The target is a DUF552 domain-containing protein from a Candidatus Aenigmatarchaeota archaeon, and the binder is a 120-residue nanobody.

Target sequence: MALRDFLPRKKEEVGEEEIKVIDEERVKEEEKIKIKIEKLVKSEDVDKIIRFARQMVVIVKTQELQKKDFGYMQTLIEKLKRNCKQNKIDIVGTQDGYLILAPSFVEIARE

Starting nanobody: QVKLQQSGGGLVQPGGSLRLSCAASESISSFNSVGWYRQAPGNQRELVATILSVGLIFYADSVKGRFTISRDNAKNTVYLQMNNLEPGDTAVYYCNLGRGPGYDDGSSYWGQGTQVTVSS

Predicted complex (target, then binder):
Amino acid sequence: MALRDFLPRKKEEVGEEEIKVIDEERVKEEEKIKIKIEKLVKSEDVDKIIRFARQMVVIVKTQELQKKDFGYMQTLIEKLKRNCKQNKIDIVGTQDGYLILAPSFVEIARE
Amino acid sequence: QVKLQQSGGGLVQPGGSLRLSCAASESISSFNSVGWYRQAPGNQRELVATILSVGLIFYADSVKGRFTISRDNAKNTVYLQMNNLEPGDTAVYYCNLGRGPGYDDGSSYWGQGTQVTVSS
Repeated sequence: MALRDFLPRKKEEVGEEEIKVIDEERVKEEEKIKIKIEKLVKSEDVDKIIRFARQMVVIVKTQELQKKDFGYMQTLIEKLKRNCKQNKIDIVGTQDGYLILAPSFVEIARE
Repeated sequence: QVKLQQSGGGLVQPGGSLRLSCAASESISSFNSVGWYRQAPGNQRELVATILSVGLIFYADSVKGRFTISRDNAKNTVYLQMNNLEPGDTAVYYCNLGRGPGYDDGSSYWGQGTQVTVSS
């Protein structure tokens, strides 16, 4: 029942040398997990950050905006939070003024 | 109407520590910001520390590394741990719960204030 779906096919055991070559090339060619670093300074940045955060982890710098216009920063953070909820993106802030956004296939572990 | 009751504060020597508390009559988890401001005589009220929505924390440069903001949502209480206090920290400290300028009506609630005095 479940075994036939979980058995690595003995077909993949065609030859150890061939299997090793395939595994090594697969490892070398596997996409690395991407993390993008962005700044939040204006409203347009929210849309860009959300586009990236659908597919990769995004770290967002907020420190410049905090110093320049704290109230505007709060407005943009709330816009970002709403968009994250709508797009199934997890979001958390750090004590150092960064936001971490993670797509649905990445979990931000808490406690 | 949210009521904020502050406690802590007082007189302390330079290098000392104090812990401020601010208990809210309602849940604090619904606010966009929870934080602390201070005002010394002759000065404008300034932001000391705040926890924003999503958990982002900000500190004024003058208190970084010495002050720690925290909250206990189960007790509806915000704390400010102040270590290595300096005479320049002397002020009335106010807690604030804000809904922010974004999605809410911009309303905020202030505690009654507590005096912190740092002198030898």

The site combines a helical face of the target, including Phe70, Ile77, Glu78 and Lys81, with the strands and loop running from Ile91 to Leu99. Residues are numbered sequentially along each chain, not by an antibody scheme.

All structures and binding outcomes here are computed, not measured. Each variant mutates the reference, the best nanobody so far, which changes only when a variant improves on it.

## Variant 1

The mutations p.Ser53Arg and p.Gly55Thr both lie in CDR2. Ser53 hydrogen-bonds to target Glu78, while Gly55 grazes target Gly93 and Thr94. The calculation strongly disfavors the pair, and the starting design remains the reference. No reliable pose emerges, so although crowding is conceivable, neither mutation can be singled out.

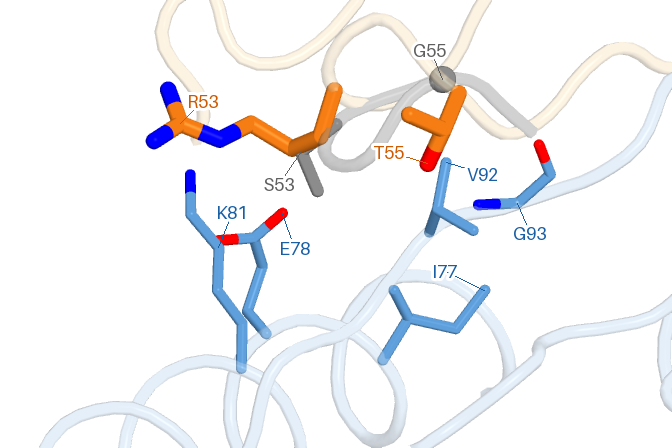
The p.Ser53Arg and p.Gly55Thr variant is laid onto the earlier pose near target Glu78, Lys81 and Gly93, with old side chains gray, new ones orange and target residues blue. Dashes in these pictures mark polar contacts in a single prediction; a bond that most other predictions lack is treated as absent in the text.

## Variant 2

In CDR3, p.Tyr103Asp replaces a ring that rests against target Glu78. The change is predicted to be neutral and is not kept. Asp103 makes no stable contact. Elsewhere, binder Val54 reaches target Leu99, while binder Ser53 and Ile57 lose their hydrogen bonds to the target. The ring appears dispensable.

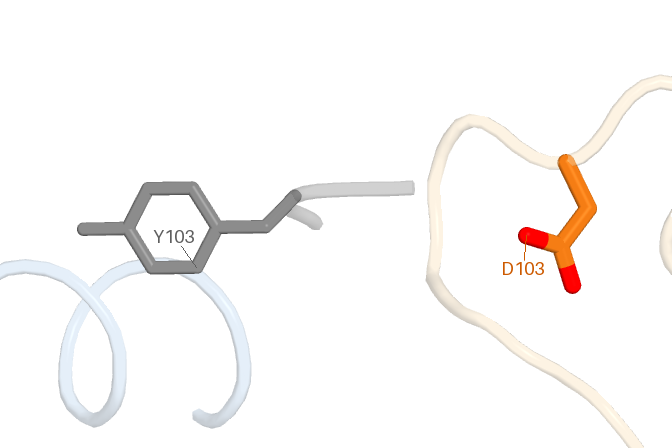
For p.Tyr103Asp, the old binder is laid onto the new pose, with no target residue close enough to draw.

## Variant 3

With p.Gly55Ala, a methyl group is added where CDR2 skims target Gly93 and Thr94. The modelled interaction is essentially unchanged, and glycine stays. Alanine brushes the same residues and target Val92, suggesting room for a small side chain but little to gain from it.

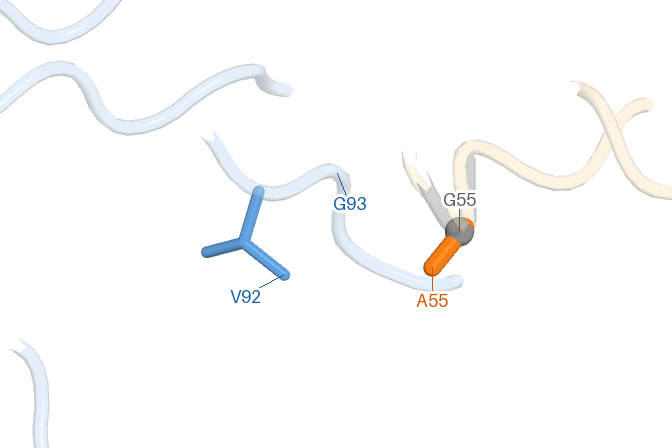
The p.Gly55Ala mutation is shown beside target Val92 and Gly93.

## Variant 4

Phe58 in CDR2 packs against target Gln66, Phe70 and Met73, and p.Phe58Ile exchanges its ring for a branched aliphatic group. This variant is more likely to bind, by the model, and becomes the reference. Ile58 keeps Gln66 and Phe70 but gives up Met73. A compact side chain may fit the helical face more comfortably, though the contacts alone do not explain the gain.

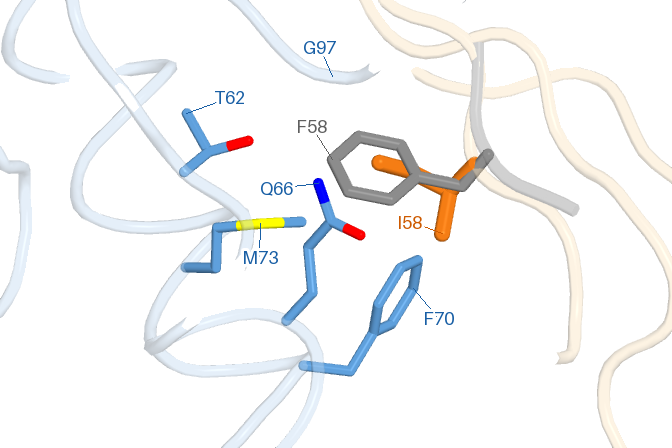
The p.Phe58Ile mutation faces target Gln66, Phe70 and Met73.

## Variant 5

At the same position, p.Ile58Thr puts a smaller, polar residue in place of the isoleucine touching target Gln66 and Phe70. The calculation has no clear preference, so Ile58 is retained. Threonine preserves both contacts. Binder Ser53 switches its hydrogen bond from target Glu78 to Lys81, and binder Val54 leaves target Ile91. Both residues at 58 are β-branched, so shape may matter more than hydrophobicity.

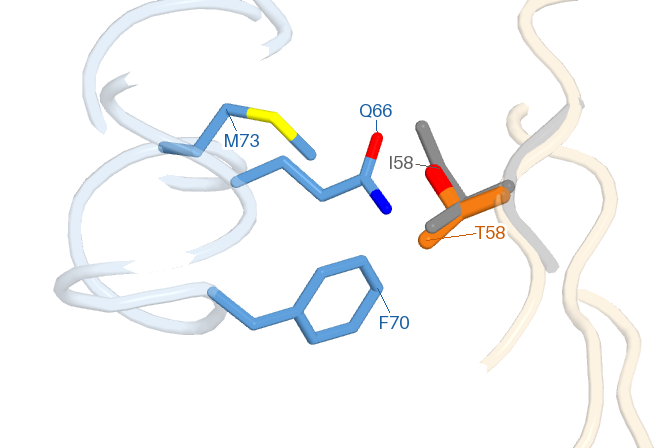
The p.Ile58Thr mutation is drawn with target Gln66, Phe70 and Met73.

## Variant 6

In CDR1, p.Asn32Lys replaces a neutral amide that lies against target Glu78. The modelled interaction gets stronger, and Lys32 joins Ile58 in the reference. Lysine maintains the packing and adds a salt bridge to Glu78. Pairing its positive charge with the carboxylate is the likely source of the gain.

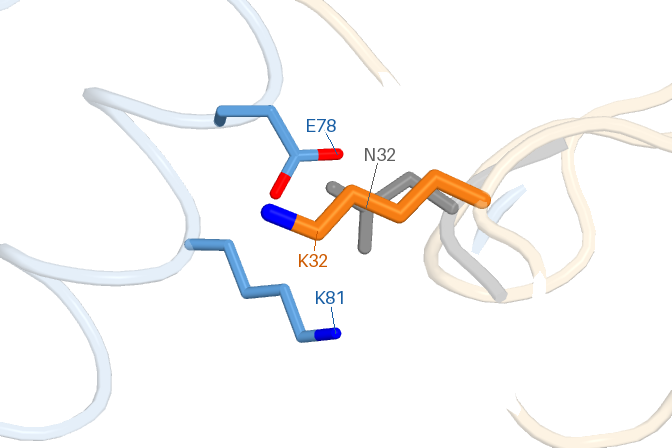
The p.Asn32Lys mutation appears with target Glu78 and Lys81.

## Variant 7

This variant combines p.Gly55Pro and p.Tyr59Lys in CDR2. Gly55 only grazes target Gly93 and Thr94, as Tyr59 does target Gln95. The pair is predicted to be highly deleterious and is discarded.

Pro55 packs against target Val92 and forms a backbone hydrogen bond with Gly93, while Lys59 packs against and hydrogen-bonds to target Gln95. However, binder Val54 loses its own Gly93 bond and its Val92 contact, and binder Leu47 leaves target Phe70. Proline's constrained backbone may distort the loop, but the two mutations are not separated.

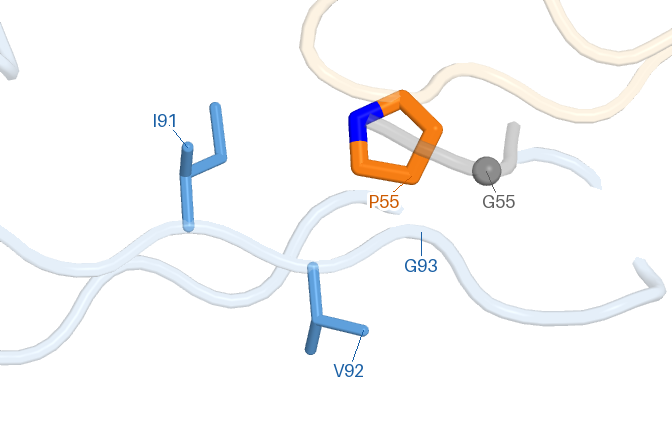
The p.Gly55Pro mutation is shown against target Ile91, Val92 and Gly93.

## Variant 8

The mutations p.Ser53Ile and p.Gly55Asp replace the serine hydrogen-bonded to target Glu78 and the glycine skimming target Gly93 and Thr94. The calculation favors the pair, and both enter the reference. Ile53 packs against target Ile77 and Glu78, whereas Asp55 remains as peripheral as glycine. Added nonpolar contact with the helix is a plausible reason, although neither mutation is tested alone.

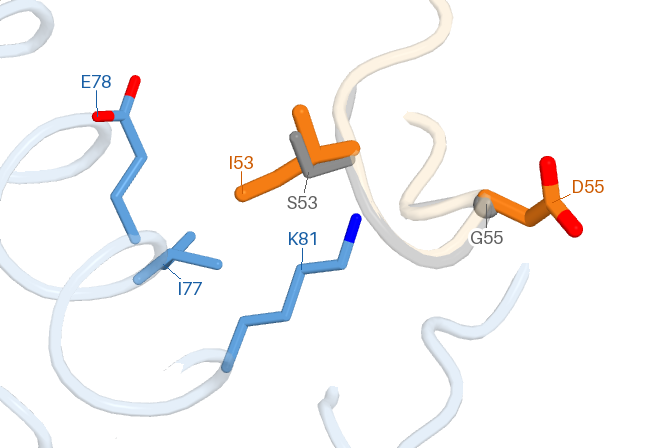
The p.Ser53Ile and p.Gly55Asp variant is drawn with target Ile77, Glu78 and Lys81.

## Variant 9

Binder Tyr59 makes only glancing contact with target Gln95, and p.Tyr59Asn substitutes a small amide. By the model, binding is about as likely as before, and tyrosine stays. Asn59 hydrogen-bonds to the backbone of Gln95. Such a bond may do little more than replace one made with water.

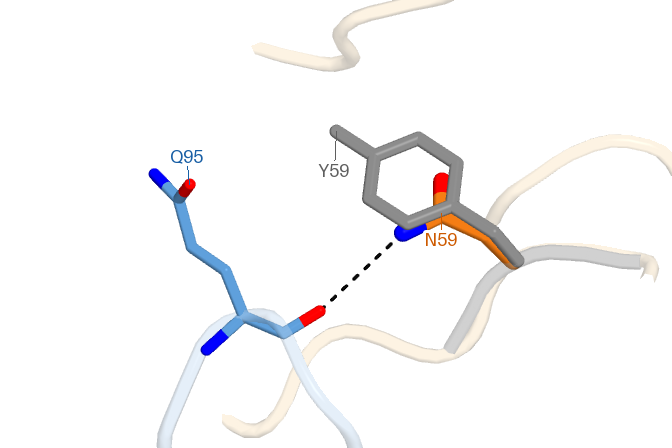
The p.Tyr59Asn mutation sits next to target Gln95.

## Variant 10

The mutation p.Val54Phe enlarges a CDR2 residue that packs against target Lys81, Ile91 and Val92 and shares a backbone hydrogen bond with Gly93. The predicted effect is neutral, leaving Val54 in place. Phenylalanine keeps all of these and reaches target Ile77. Binder Thr50 gains packing with target Phe70, but binder Ile53 loses Glu78, so gains and losses may cancel.

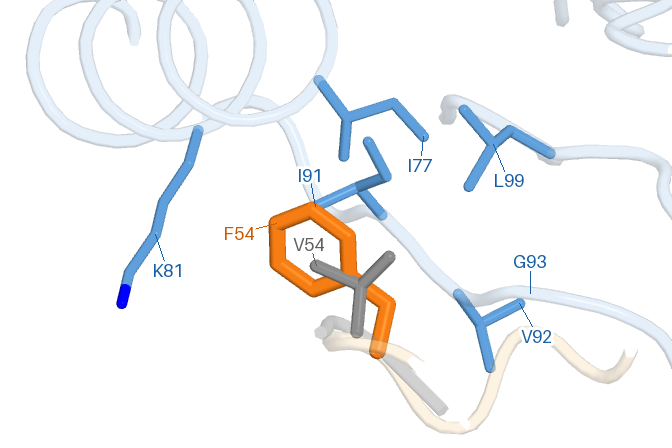
The p.Val54Phe mutation lies among target Ile77, Lys81, Ile91 and Val92.

## Variant 11

Two conservative CDR2 mutations, p.Thr50Ser and p.Asp55Asn, come together. Thr50 just brushes target Phe70, and Asp55 does the same to target Gly93 and Thr94. The modelled interaction holds steady, and neither is adopted. Both new residues stay marginal, which suggests that the negative charge at 55 is not essential.

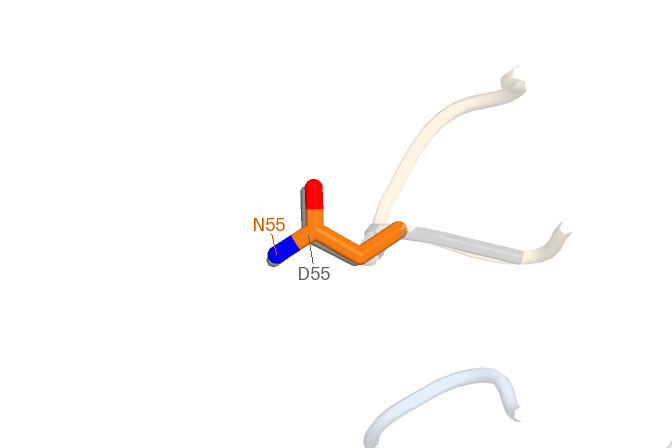
The p.Asp55Asn mutation is shown with no target residue near enough to draw.

## Variant 12

In CDR2, p.Ile57Leu moves the branch point of a residue that packs against target Gln95 and forms a backbone hydrogen bond with Thr94. The calculation rates the two isomers about equally, so Ile57 remains. Leucine keeps both interactions and adds packing against Thr94. The main-chain bond, available to either residue, may explain the tolerance.

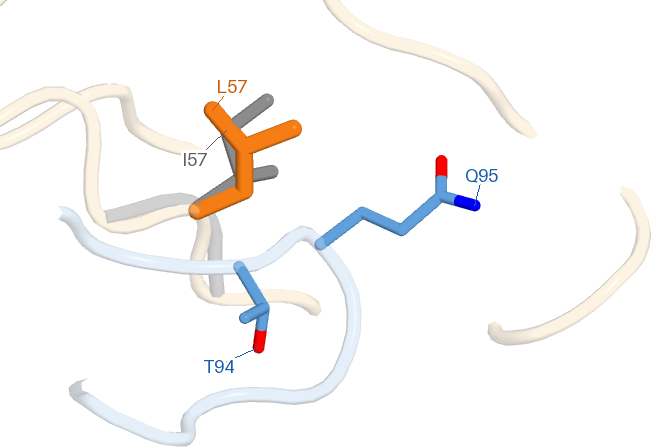
The p.Ile57Leu mutation is seen beside target Thr94 and Gln95.

## Variant 13

With p.Val54Met, a flexible chain replaces the valine that contacts target Lys81, Ile91 and Val92 and bonds to the Gly93 backbone. Predicted binding hardly moves, and the reference stands. Methionine loses Val92 but preserves the rest. As with phenylalanine, nonpolar packing and an intact backbone bond seem sufficient.

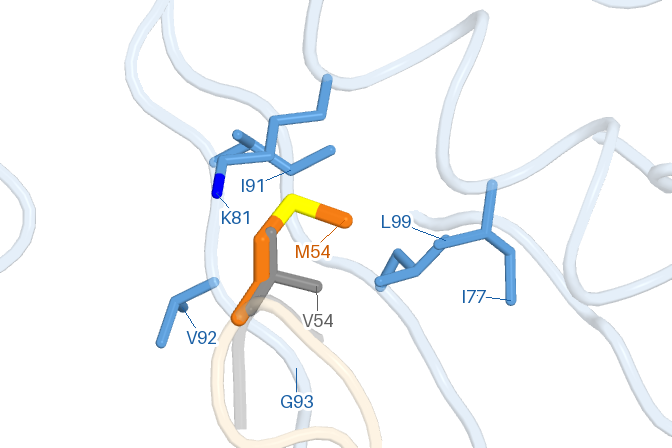
The p.Val54Met mutation is drawn with target Lys81, Ile91, Val92 and Gly93.

## Variant 14

Pro101 in CDR3 rests on target Gln74, and p.Pro101Asn makes it polar and more flexible. The mutation is predicted to be neutral and is not carried forward. Asn101 keeps that contact and hydrogen-bonds to target Thr75 and Glu78. The cost of shedding water, or of loosening the loop, may offset these bonds.

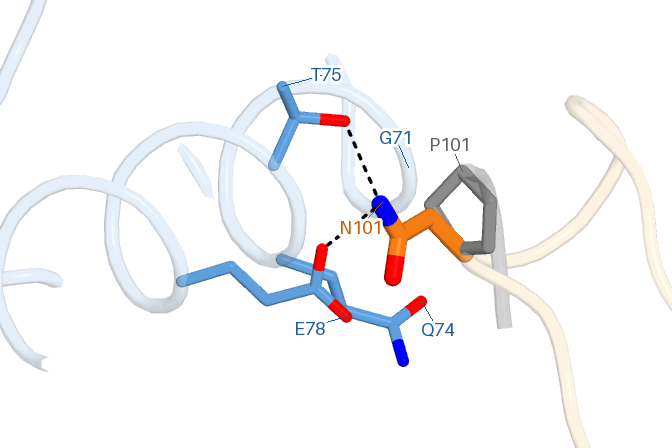
The p.Pro101Asn mutation faces target Gln74, Thr75 and Glu78.

## Variant 15

The mutation p.Leu56Ile reshapes the CDR2 side chain lying against target Gly93, Gly97, Tyr98 and Leu99. The model finds binding neither more nor less likely, and leucine is kept. Isoleucine retains these contacts and adds target Ile77, while binder Val54 loses target Val92. Similar nonpolar bulk apparently fills the space equally well.

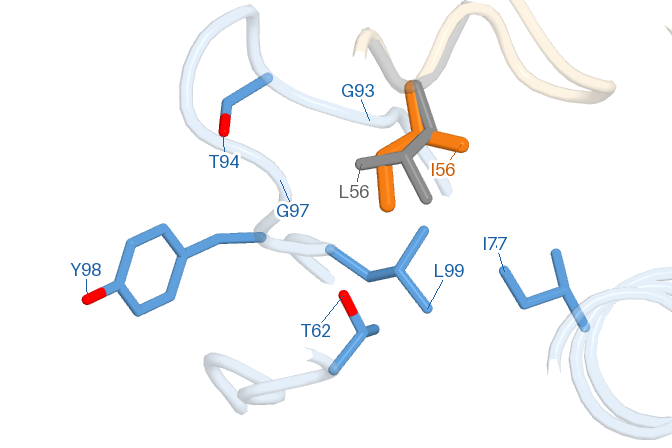
The p.Leu56Ile mutation is surrounded by target Ile77, Gly93, Gly97, Tyr98 and Leu99.

## Variant 16

With p.Leu56Ser, a small polar residue replaces the leucine packed against target Gly93, Gly97, Tyr98 and Leu99. The modelled interaction gets much weaker, so Leu56 stays. Serine only skims target Gly93, Thr94, Gly97 and Leu99, and binder Pro101 loses target Gln74. Since isoleucine is tolerated, the likely cause is the loss of hydrophobic bulk.

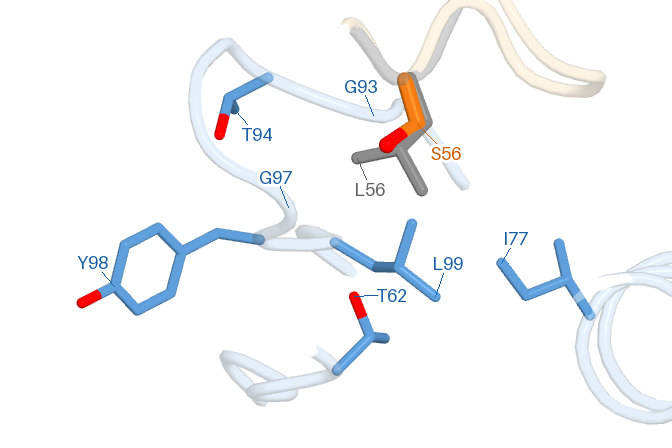
The p.Leu56Ser mutation is shown with target Gly93, Thr94, Gly97, Tyr98 and Leu99.

## What the target asks of a binder

The best design is variant 8, carrying p.Asn32Lys, p.Ser53Ile, p.Gly55Asp and p.Phe58Ile. The calculation favors it over the start by a wide margin and models its interface with confidence.

Final nanobody: QVKLQQSGGGLVQPGGSLRLSCAASESISSFKSVGWYRQAPGNQRELVATILIVDLIIYADSVKGRFTISRDNAKNTVYLQMNNLEPGDTAVYYCNLGRGPGYDDGSSYWGQGTQVTVSS

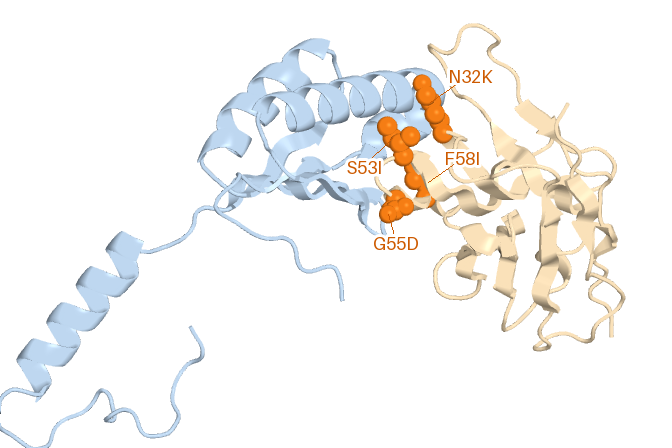
The final complex shows the target in pale blue, the binder in pale orange and the mutated side chains as orange spheres.

The predictions favor an interface carried mainly by CDR2. Binder residues 54 and 57 form backbone hydrogen bonds with target Gly93 and Thr94, and both accept the other hydrophobic side chains tried. Between them, position 56 needs nonpolar bulk, leucine or isoleucine, against target Tyr98 and Leu99.

On the helical face, the model prefers a compact β-branched residue at binder position 58, next to target Phe70, which binder Leu47 and Leu52 also contact. It favors lysine at 32 opposite target Glu78, and isoleucine at 53 against target Ile77, though the latter is tested only alongside Asp55.

Extra hydrogen bonds from binder positions 59 and 101 bring no predicted gain. The choices to avoid, by the calculation, are serine at 56 and the binder combinations Arg53 with Thr55 and Pro55 with Lys59.